User: How does this 80-residue minibinder sit on its target, a helix-turn-helix domain-containing protein from Pseudomonadota?

Target: MQTKEFGKRLRAARERSNLTQERLGMELGVSKTTVSSWELGNDPPRFSYLLELKRVLDVSLDELVYGHDADLREAQTITTSDDGEVALIKAYRRLTIKRRKALLGLIEE

Starting design: MTLEELVKEILKEYFPDVKDHHLDAVIFMFVQHVKKAKKIKDDEELSEETLEKLEKVVRKILRDDEKDIKKIVKEMEKSR

Modelled complex:
């Protein structure tokens, strides 16, 4: 996922809300230049602004991040009562990030 | 391992009971901030040395922005 794609979706959402960059900036407490930088993909907004963008633009965060394809995603939850699978998951969670990568490389090939 | 995969593993460690797709927006934002700071290409496989350095960066961002990140995750859990 690229910052430019997020910025394009942000601009589209702002335009659908009939807001200028200046007006959106006023709603968020940031400058027009800051909004422009987000939309051009030069800077990502800080985490604190994501929820405000969702509220002001009446858009899901999934839509902003992944666009139309976000509606096609389904929840990926895996549950198990199998003792072997539980033991495997627990062992995996004890591994360092480096070792998790090595393990996944081994079993996913 | 890519930067996206590294961020996902760290966030899953921190949010073990949250569904994977509910972390997507936070993963995306983490990746964008780290890529800007470190000029990492999309889908670039990261060397072992680079991964160790970036893990520290990701964990620092997580600590610094913890309150906002938790709010975003909670909001994502309200979606589908």
């Amino acid at each position: 996922m690229q910052t430019k794609e997020f910025g394009k979706r942000l601009r589209a959402a702002r335009e659908r809300s009939n807001l200028t960059q200046e007006r959106l900036g006023m709603e968020l407490g940031v400058s027009k230049t800051t909004v422009s930088s987000w939309e051009l993909g030069n800077d990502p907004p800080r985490f604190s602004y994501l929820l405000e963008l969702k509220r002001v633009l009446d858009v899901s965060l999934d839509e902003l991040v992944y666009g139309h394809d976000a509606d096609l995603r389904e929840a990926q939850t895996i549950t198990t009562s199998d003792d072997g699978e539980v033991a495997l998951i627990k062992a995996y969670r004890r591994l360092t990030i480096k070792r998790r990568k090595a393990l996944l490389g081994l079993i996913e090939e | 391992m890519t930067l996206e995969e590294l961020v996902k593993e760290i966030l899953k460690e921190y949010f073990p009971d949250v569904k994977d797709h509910h972390l997507d927006a936070v993963i995306f934002m983490f990746v964008q901030h780290v890529k800007k700071a470190k000029k990492i290409k999309d889908d670039e496989e990261l060397s072992e040395e680079t991964l160790e350095k970036l893990e520290k960066v990701v964990r620092k961002i997580l600590r610094d922005d913890e309150k906002d990140i938790k709010k975003i995750v909670k909001e994502m859990e309200k979606s589908r």

Reply: All structures and outcomes here are computed predictions, untested by experiment. Binder helix 2 lays F28, M29, F30 and H33 across a hydrophobic surface that includes target F6, P44, P45, F47, L50 and V65. Helix 3 covers target F47, L50, L51 and L61, while helix 1 meets target I97. Salt bridges include one from binder K36 to target D43. This design is the first reference, and a variant replaces the reference only by improving on it.

User: What does K19L+R80Q do?

Reply: It is predicted to be tolerated, with no gain. Both are loop positions: 19 has no stable target contact either way, and Q80 gives up arginine's faint contact with target D62 and A70. The pose shifts, but the reference stays.

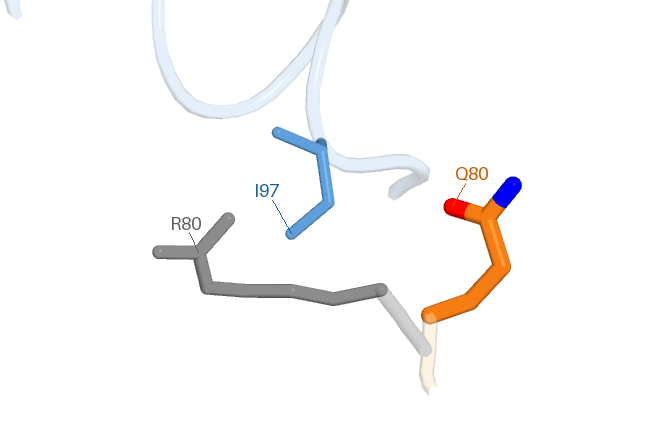
R80Q near target I97, with the old binder laid onto the new pose, the old side chain gray, the new one orange and the target blue. These views use one predicted model apiece and draw its polar contacts as dashes; the text counts only contacts that most of the models share.

User: And F30I+Q32A?

Reply: Predicted affinity rises, making this the reference. In helix 2, I30 still rests against target F47. A32 stays against target P44 but loses glutamine's hydrogen bond to target T3. Helix 1 gains contacts with target Y92 and R100. Smaller side chains may let the binder settle better, though neither substitution can be credited alone.

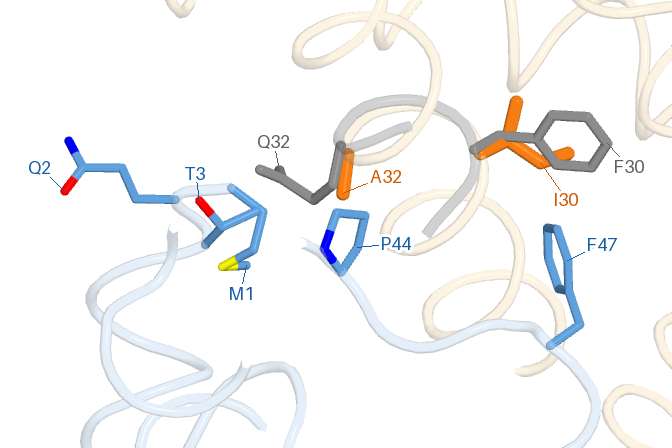
Q32A and F30I with target T3, P44 and F47.

User: What about P16W+K35W?

Reply: Predicted affinity holds level, so neither is kept. Loop residue 16 only grazes target R93, before and after. In helix 2, W35 reaches target T3 where lysine had no lasting contact, but the added surface brings no evident benefit.

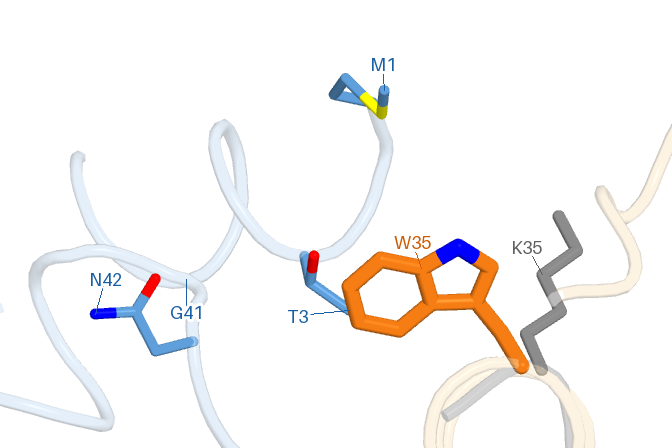
K35W with target M1, T3, G41 and N42.

User: How does K36N+E55W fare?

Reply: It is a predicted loss and is dropped. In helix 2, N36 trades lysine's salt bridge to target D43 for a hydrogen bond and loses the bond to target N42's backbone. In helix 3, W55 loses glutamate's contact with target I97, and contacts near the binder's N-terminus also go. Either substitution could be responsible.

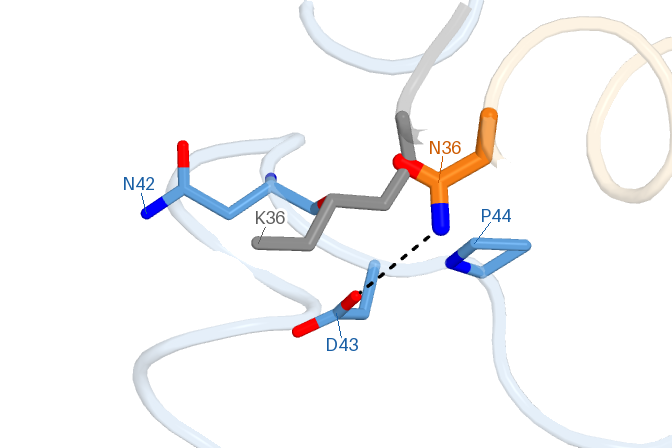
K36N with target N42, D43 and P44.

User: What happens with A25V+M29F?

Reply: This is a predicted gain, and both are carried forward. In helix 2, A25 only skims target L50 and V65, whereas valine sits against target L61 and V65. F29 keeps methionine's contacts with target P45, F47 and L50 and adds target F6 and V65. The larger nonpolar pair probably fills this hydrophobic surface better, outweighing contacts lost elsewhere.

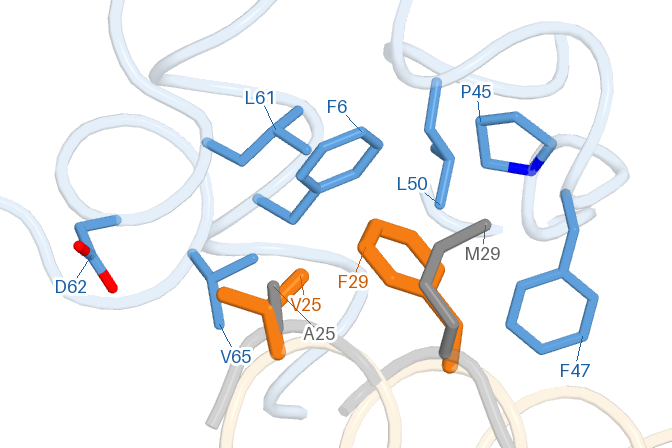
M29F and A25V with target F6, P45, F47, L50, L61 and V65.

User: And F29Y+A32Y?

Reply: It is expected to hurt, so the reference stands. Y29 hydrogen-bonds to target P45's backbone but loses target V65. Y32 extends beyond target P44 to target T3 and F6, while binder K36 loses its salt bridge. Burying a hydroxyl or crowding position 32 may cost more than the new contacts return.

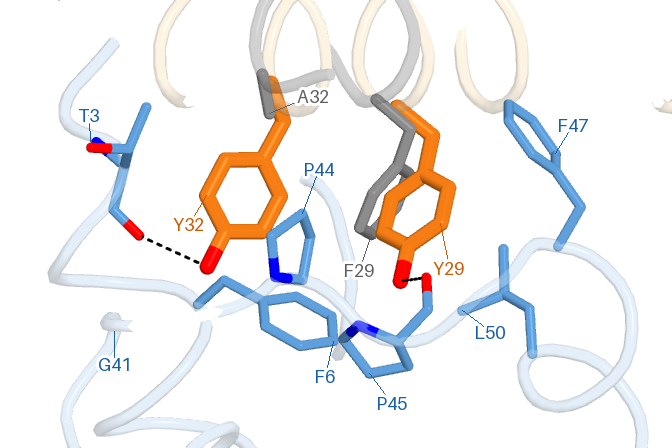
F29Y and A32Y with target T3, F6, P44 and P45.

User: What does I61K+E75K do?

Reply: This helix 3 pair is predicted to be harmless but is not adopted. K61 leans on target F47, which isoleucine only brushes. K75 loses glutamate's salt bridge to target K54 yet still lies against it and target L51, suggesting that this bridge is dispensable or compensated.

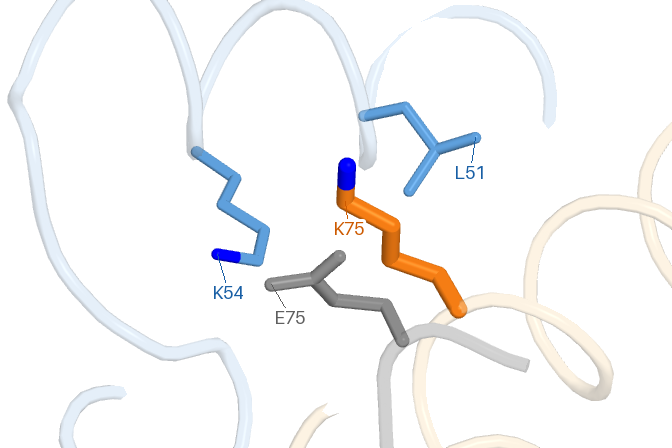
E75K with target L51 and K54.

User: How about F29L+A32M?

Reply: Predicted affinity falls sharply, and the pair is discarded. L29 retains target F47 and L50 but loses target F6, P45 and V65. M32 reaches target T3 and F6, which apparently cannot replace the aromatic ring's coverage. Its own bulk may also contribute.

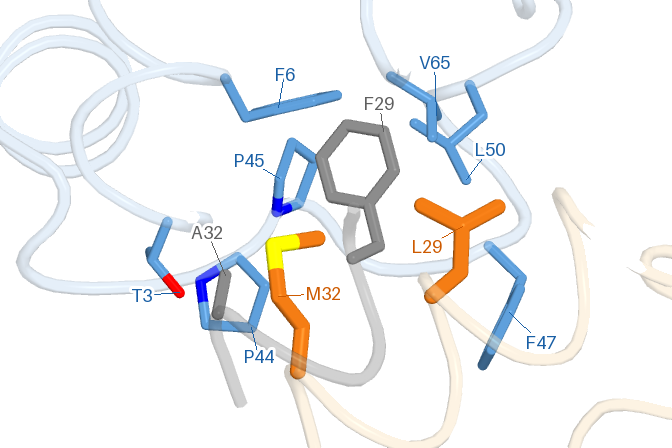
F29L and A32M with target T3, F6, P45, F47, L50 and V65.

User: And F29L+K36Q?

Reply: This is another large predicted loss. L29 now meets only target P45 and F47, and Q36 replaces the salt bridge to target D43 with a hydrogen bond. Both leucine variants lose position 29's reach to target F6 and V65, which points to a need for the ring, although neither isolates F29L.

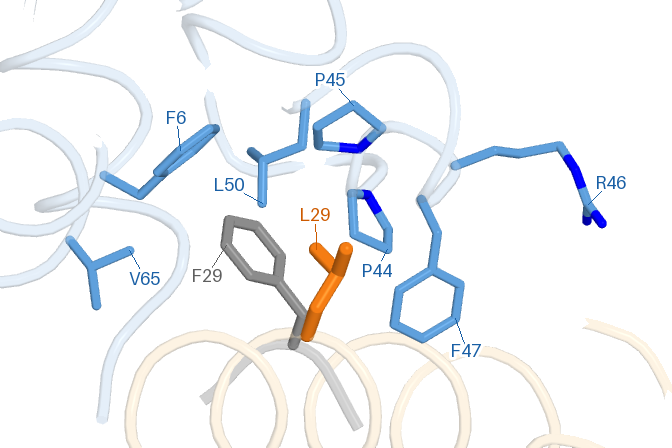
F29L with target F6, P45, F47, L50 and V65.

User: What comes of D24T+I69L?

Reply: It is predicted to be tolerated, leaving the reference unchanged. In helix 2, T24 lies against target Y66 and bonds to it through the binder backbone, just as aspartate does. In helix 3, L69 preserves isoleucine's nonpolar contact with target F47.

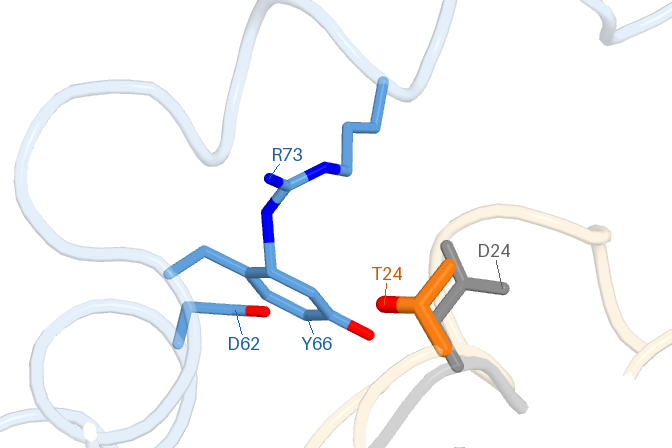
D24T with target D62, Y66 and R73.

User: What about H33W+M76P?

Reply: It is predicted to be severely damaging. W33 hydrogen-bonds to the target backbone at P44 and P45, but exchanges histidine's contact with target F47 for target R46. P76 loses methionine's contact with target L61, and neighboring binder E75 no longer rests on target L51 and K54. Proline may distort helix 3, and tryptophan may be too large for its site.

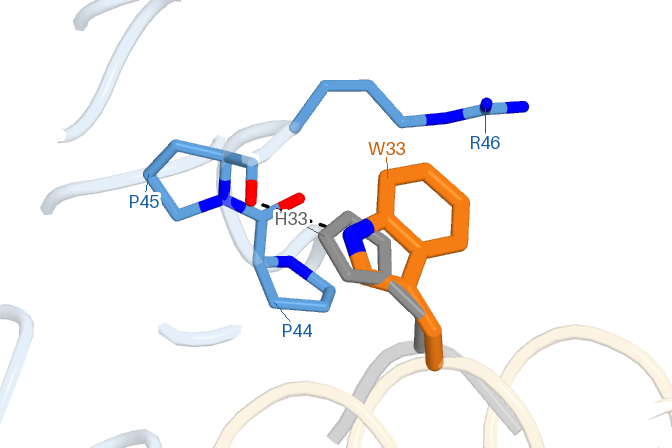
H33W with target P44, P45 and R46, the old binder laid onto the new pose.

User: How does E4N+F28D compare?

Reply: Predicted affinity falls steeply. Position 4 in helix 1 stays off the target. F28 covers target Q2, T3, F6 and V65, whereas aspartate abandons them and hydrogen-bonds to target Y66. Binder V25, F29 and H33 also lose hydrophobic contacts. Replacing a ring with a charge on this nonpolar surface is the likelier cause.

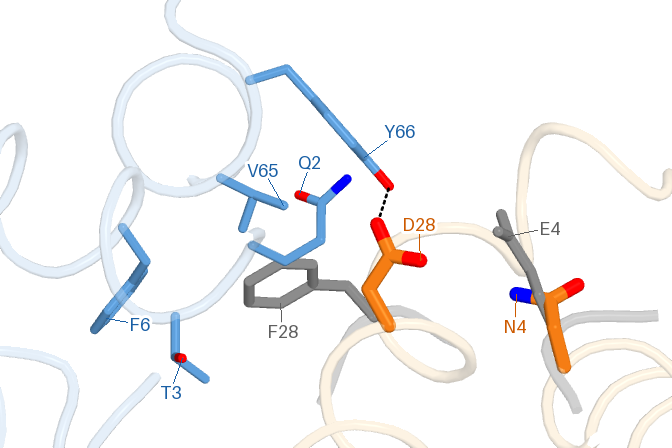
F28D and E4N with target Q2, T3, F6, V65 and Y66.

User: And D24L+V25R?

Reply: It is expected to hurt badly. L24 keeps the backbone bond to target Y66, with its side chain now against target R73. R25 forms a salt bridge with target D62, but gives up valine's hold on target L61 and V65 and brings positive charge near target R73. Lost packing and repulsion plausibly outweigh the bridge.

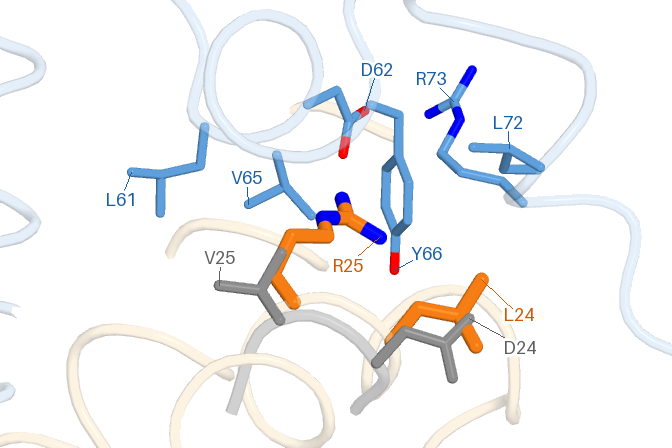
V25R and D24L with target L61, D62, V65, Y66 and R73.

User: What does K36Y+D42V do?

Reply: It is predicted to be harmful. Y36 lies against target N42 and P44 but lacks lysine's salt bridge to target D43. In the binder loop, V42 loses aspartate's contact with target M1. The charge at 36 again seems useful, though each replacement comes with another substitution.

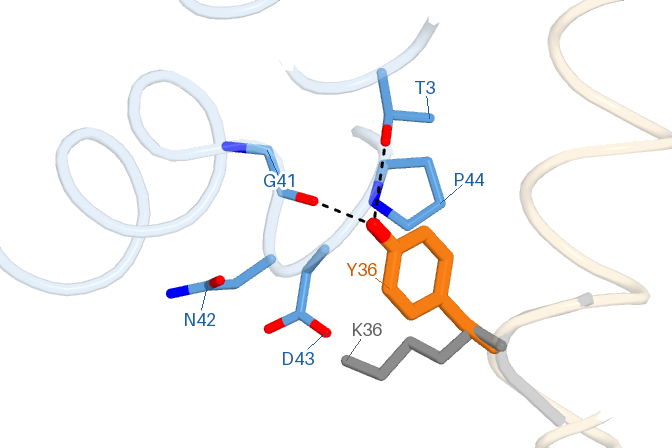
K36Y with target N42, D43 and P44.

User: How about K8F+D24G?

Reply: It is predicted to be advantageous and becomes the reference. Position 8 in helix 1 has no stable target contact as either residue. G24 loses side-chain contact with target Y66 but keeps the backbone hydrogen bond, and binder K36 regains target P44. Removing a side chain might ease the fit of helix 2, but the contacts do not clearly explain the gain.

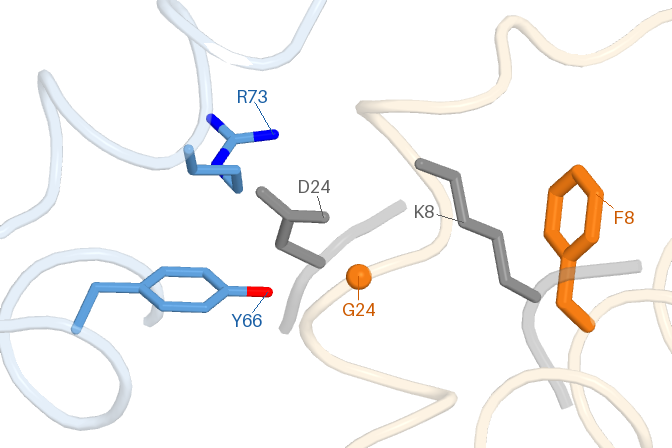
D24G and K8F with target Y66 and R73.

User: And H22Y+D68E?

Reply: Predicted affinity falls, so neither is kept. Position 22 in helix 2 remains off the target, and E68 in helix 3 meets target F47 and S48 as aspartate does. The contacts leave this loss unexplained.

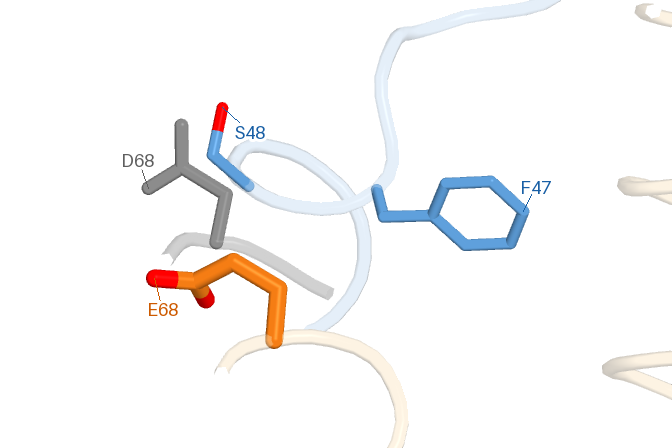
D68E with target F47 and S48.

User: What happens with E48L+I72V?

Reply: Predicted affinity is about unchanged, and the reference stays. In helix 3, L48 forfeits a salt bridge to target K101. The shorter V72 keeps target L50 and L51 but loses target F47, as do binder H33 and D65. Binder V26 picks up that ring, perhaps compensating.

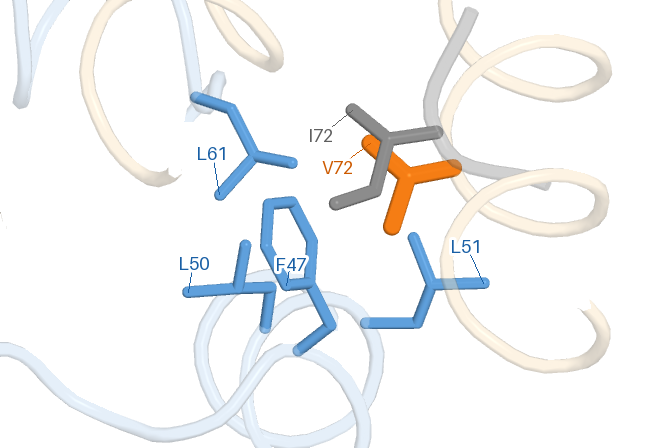
I72V with target F47, L50, L51 and L61.

User: And D20E+I72M?

Reply: The result is a predicted loss. In helix 2, E20 loses aspartate's salt bridge to target R93. M72 keeps target F47 and L50 but loses target L51, while binder F29 and M76 lose target P45 and L61, respectively. The missing bridge, a poorer fit of unbranched methionine, or both could explain it.

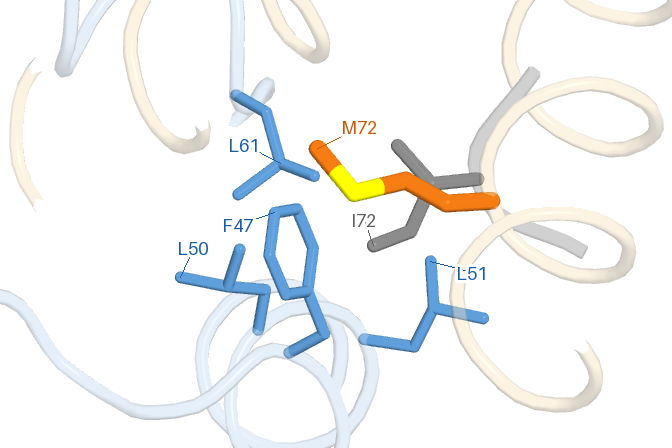
I72M with target F47, L50, L51 and L61.

User: What does E9L+I30A do?

Reply: It is predicted to be harmless, without displacing the reference. In helix 1, L9 lies against target R93 and R100, replacing glutamate's contact with target I97 and salt bridge to target R100. A30 nearly loses target F47, but binder V26 again meets it, which may offset the smaller side chain.

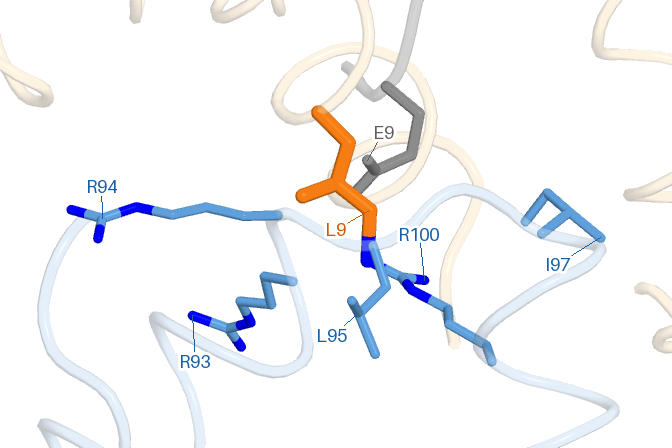
E9L with target R93, I97 and R100.

User: Which design is best overall?

Reply: The reference carrying K8F+D24G+A25V+M29F+F30I+Q32A, which shows a large predicted gain over the start and a confidently modelled interface.

Final design: MTLEELVFEILKEYFPDVKDHHLGVVIFFIVAHVKKAKKIKDDEELSEETLEKLEKVVRKILRDDEKDIKKIVKEMEKSR

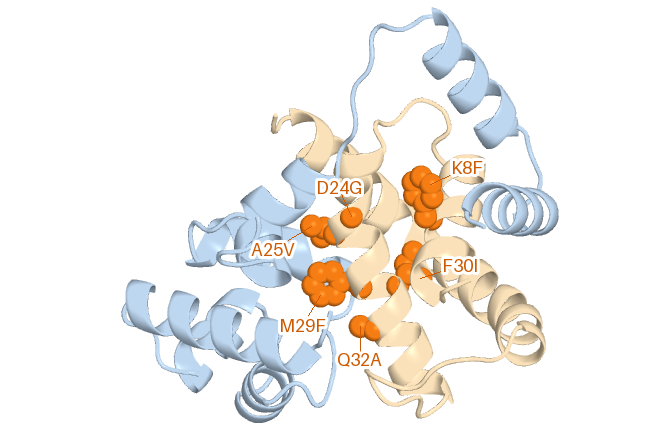
The final complex, with the target pale blue, the binder pale orange and side chains that differ from the start as orange spheres.

User: What does this target want from a binder?

Reply: The predictions favor a hydrophobic face on helix 2, with V25 against target L61 and V65, and the rings of F28 and F29 together spanning target F6, P45, F47, L50 and V65. Around these, they favor small residues at 24 and 32, H33 bonding to target P45's backbone, and a positive side chain at 36 for target D43. On helix 3, they favor branched nonpolar residues at 69 and 72 over target F47, L50 and L51, with M76 reaching target L61. Position 30 and the salt bridges from binder E9, E48 and E75 look more forgiving.

The predictions argue against charge at 25 or 28, leucine or tyrosine at 29, bulk at 32 or 33, a neutral residue at 36, and proline at 76. Because the substitutions come in pairs, these single-position preferences are inferences. Across the variants, new polar contacts do not appear to repay the loss of hydrophobic packing at 25, 28 and 29.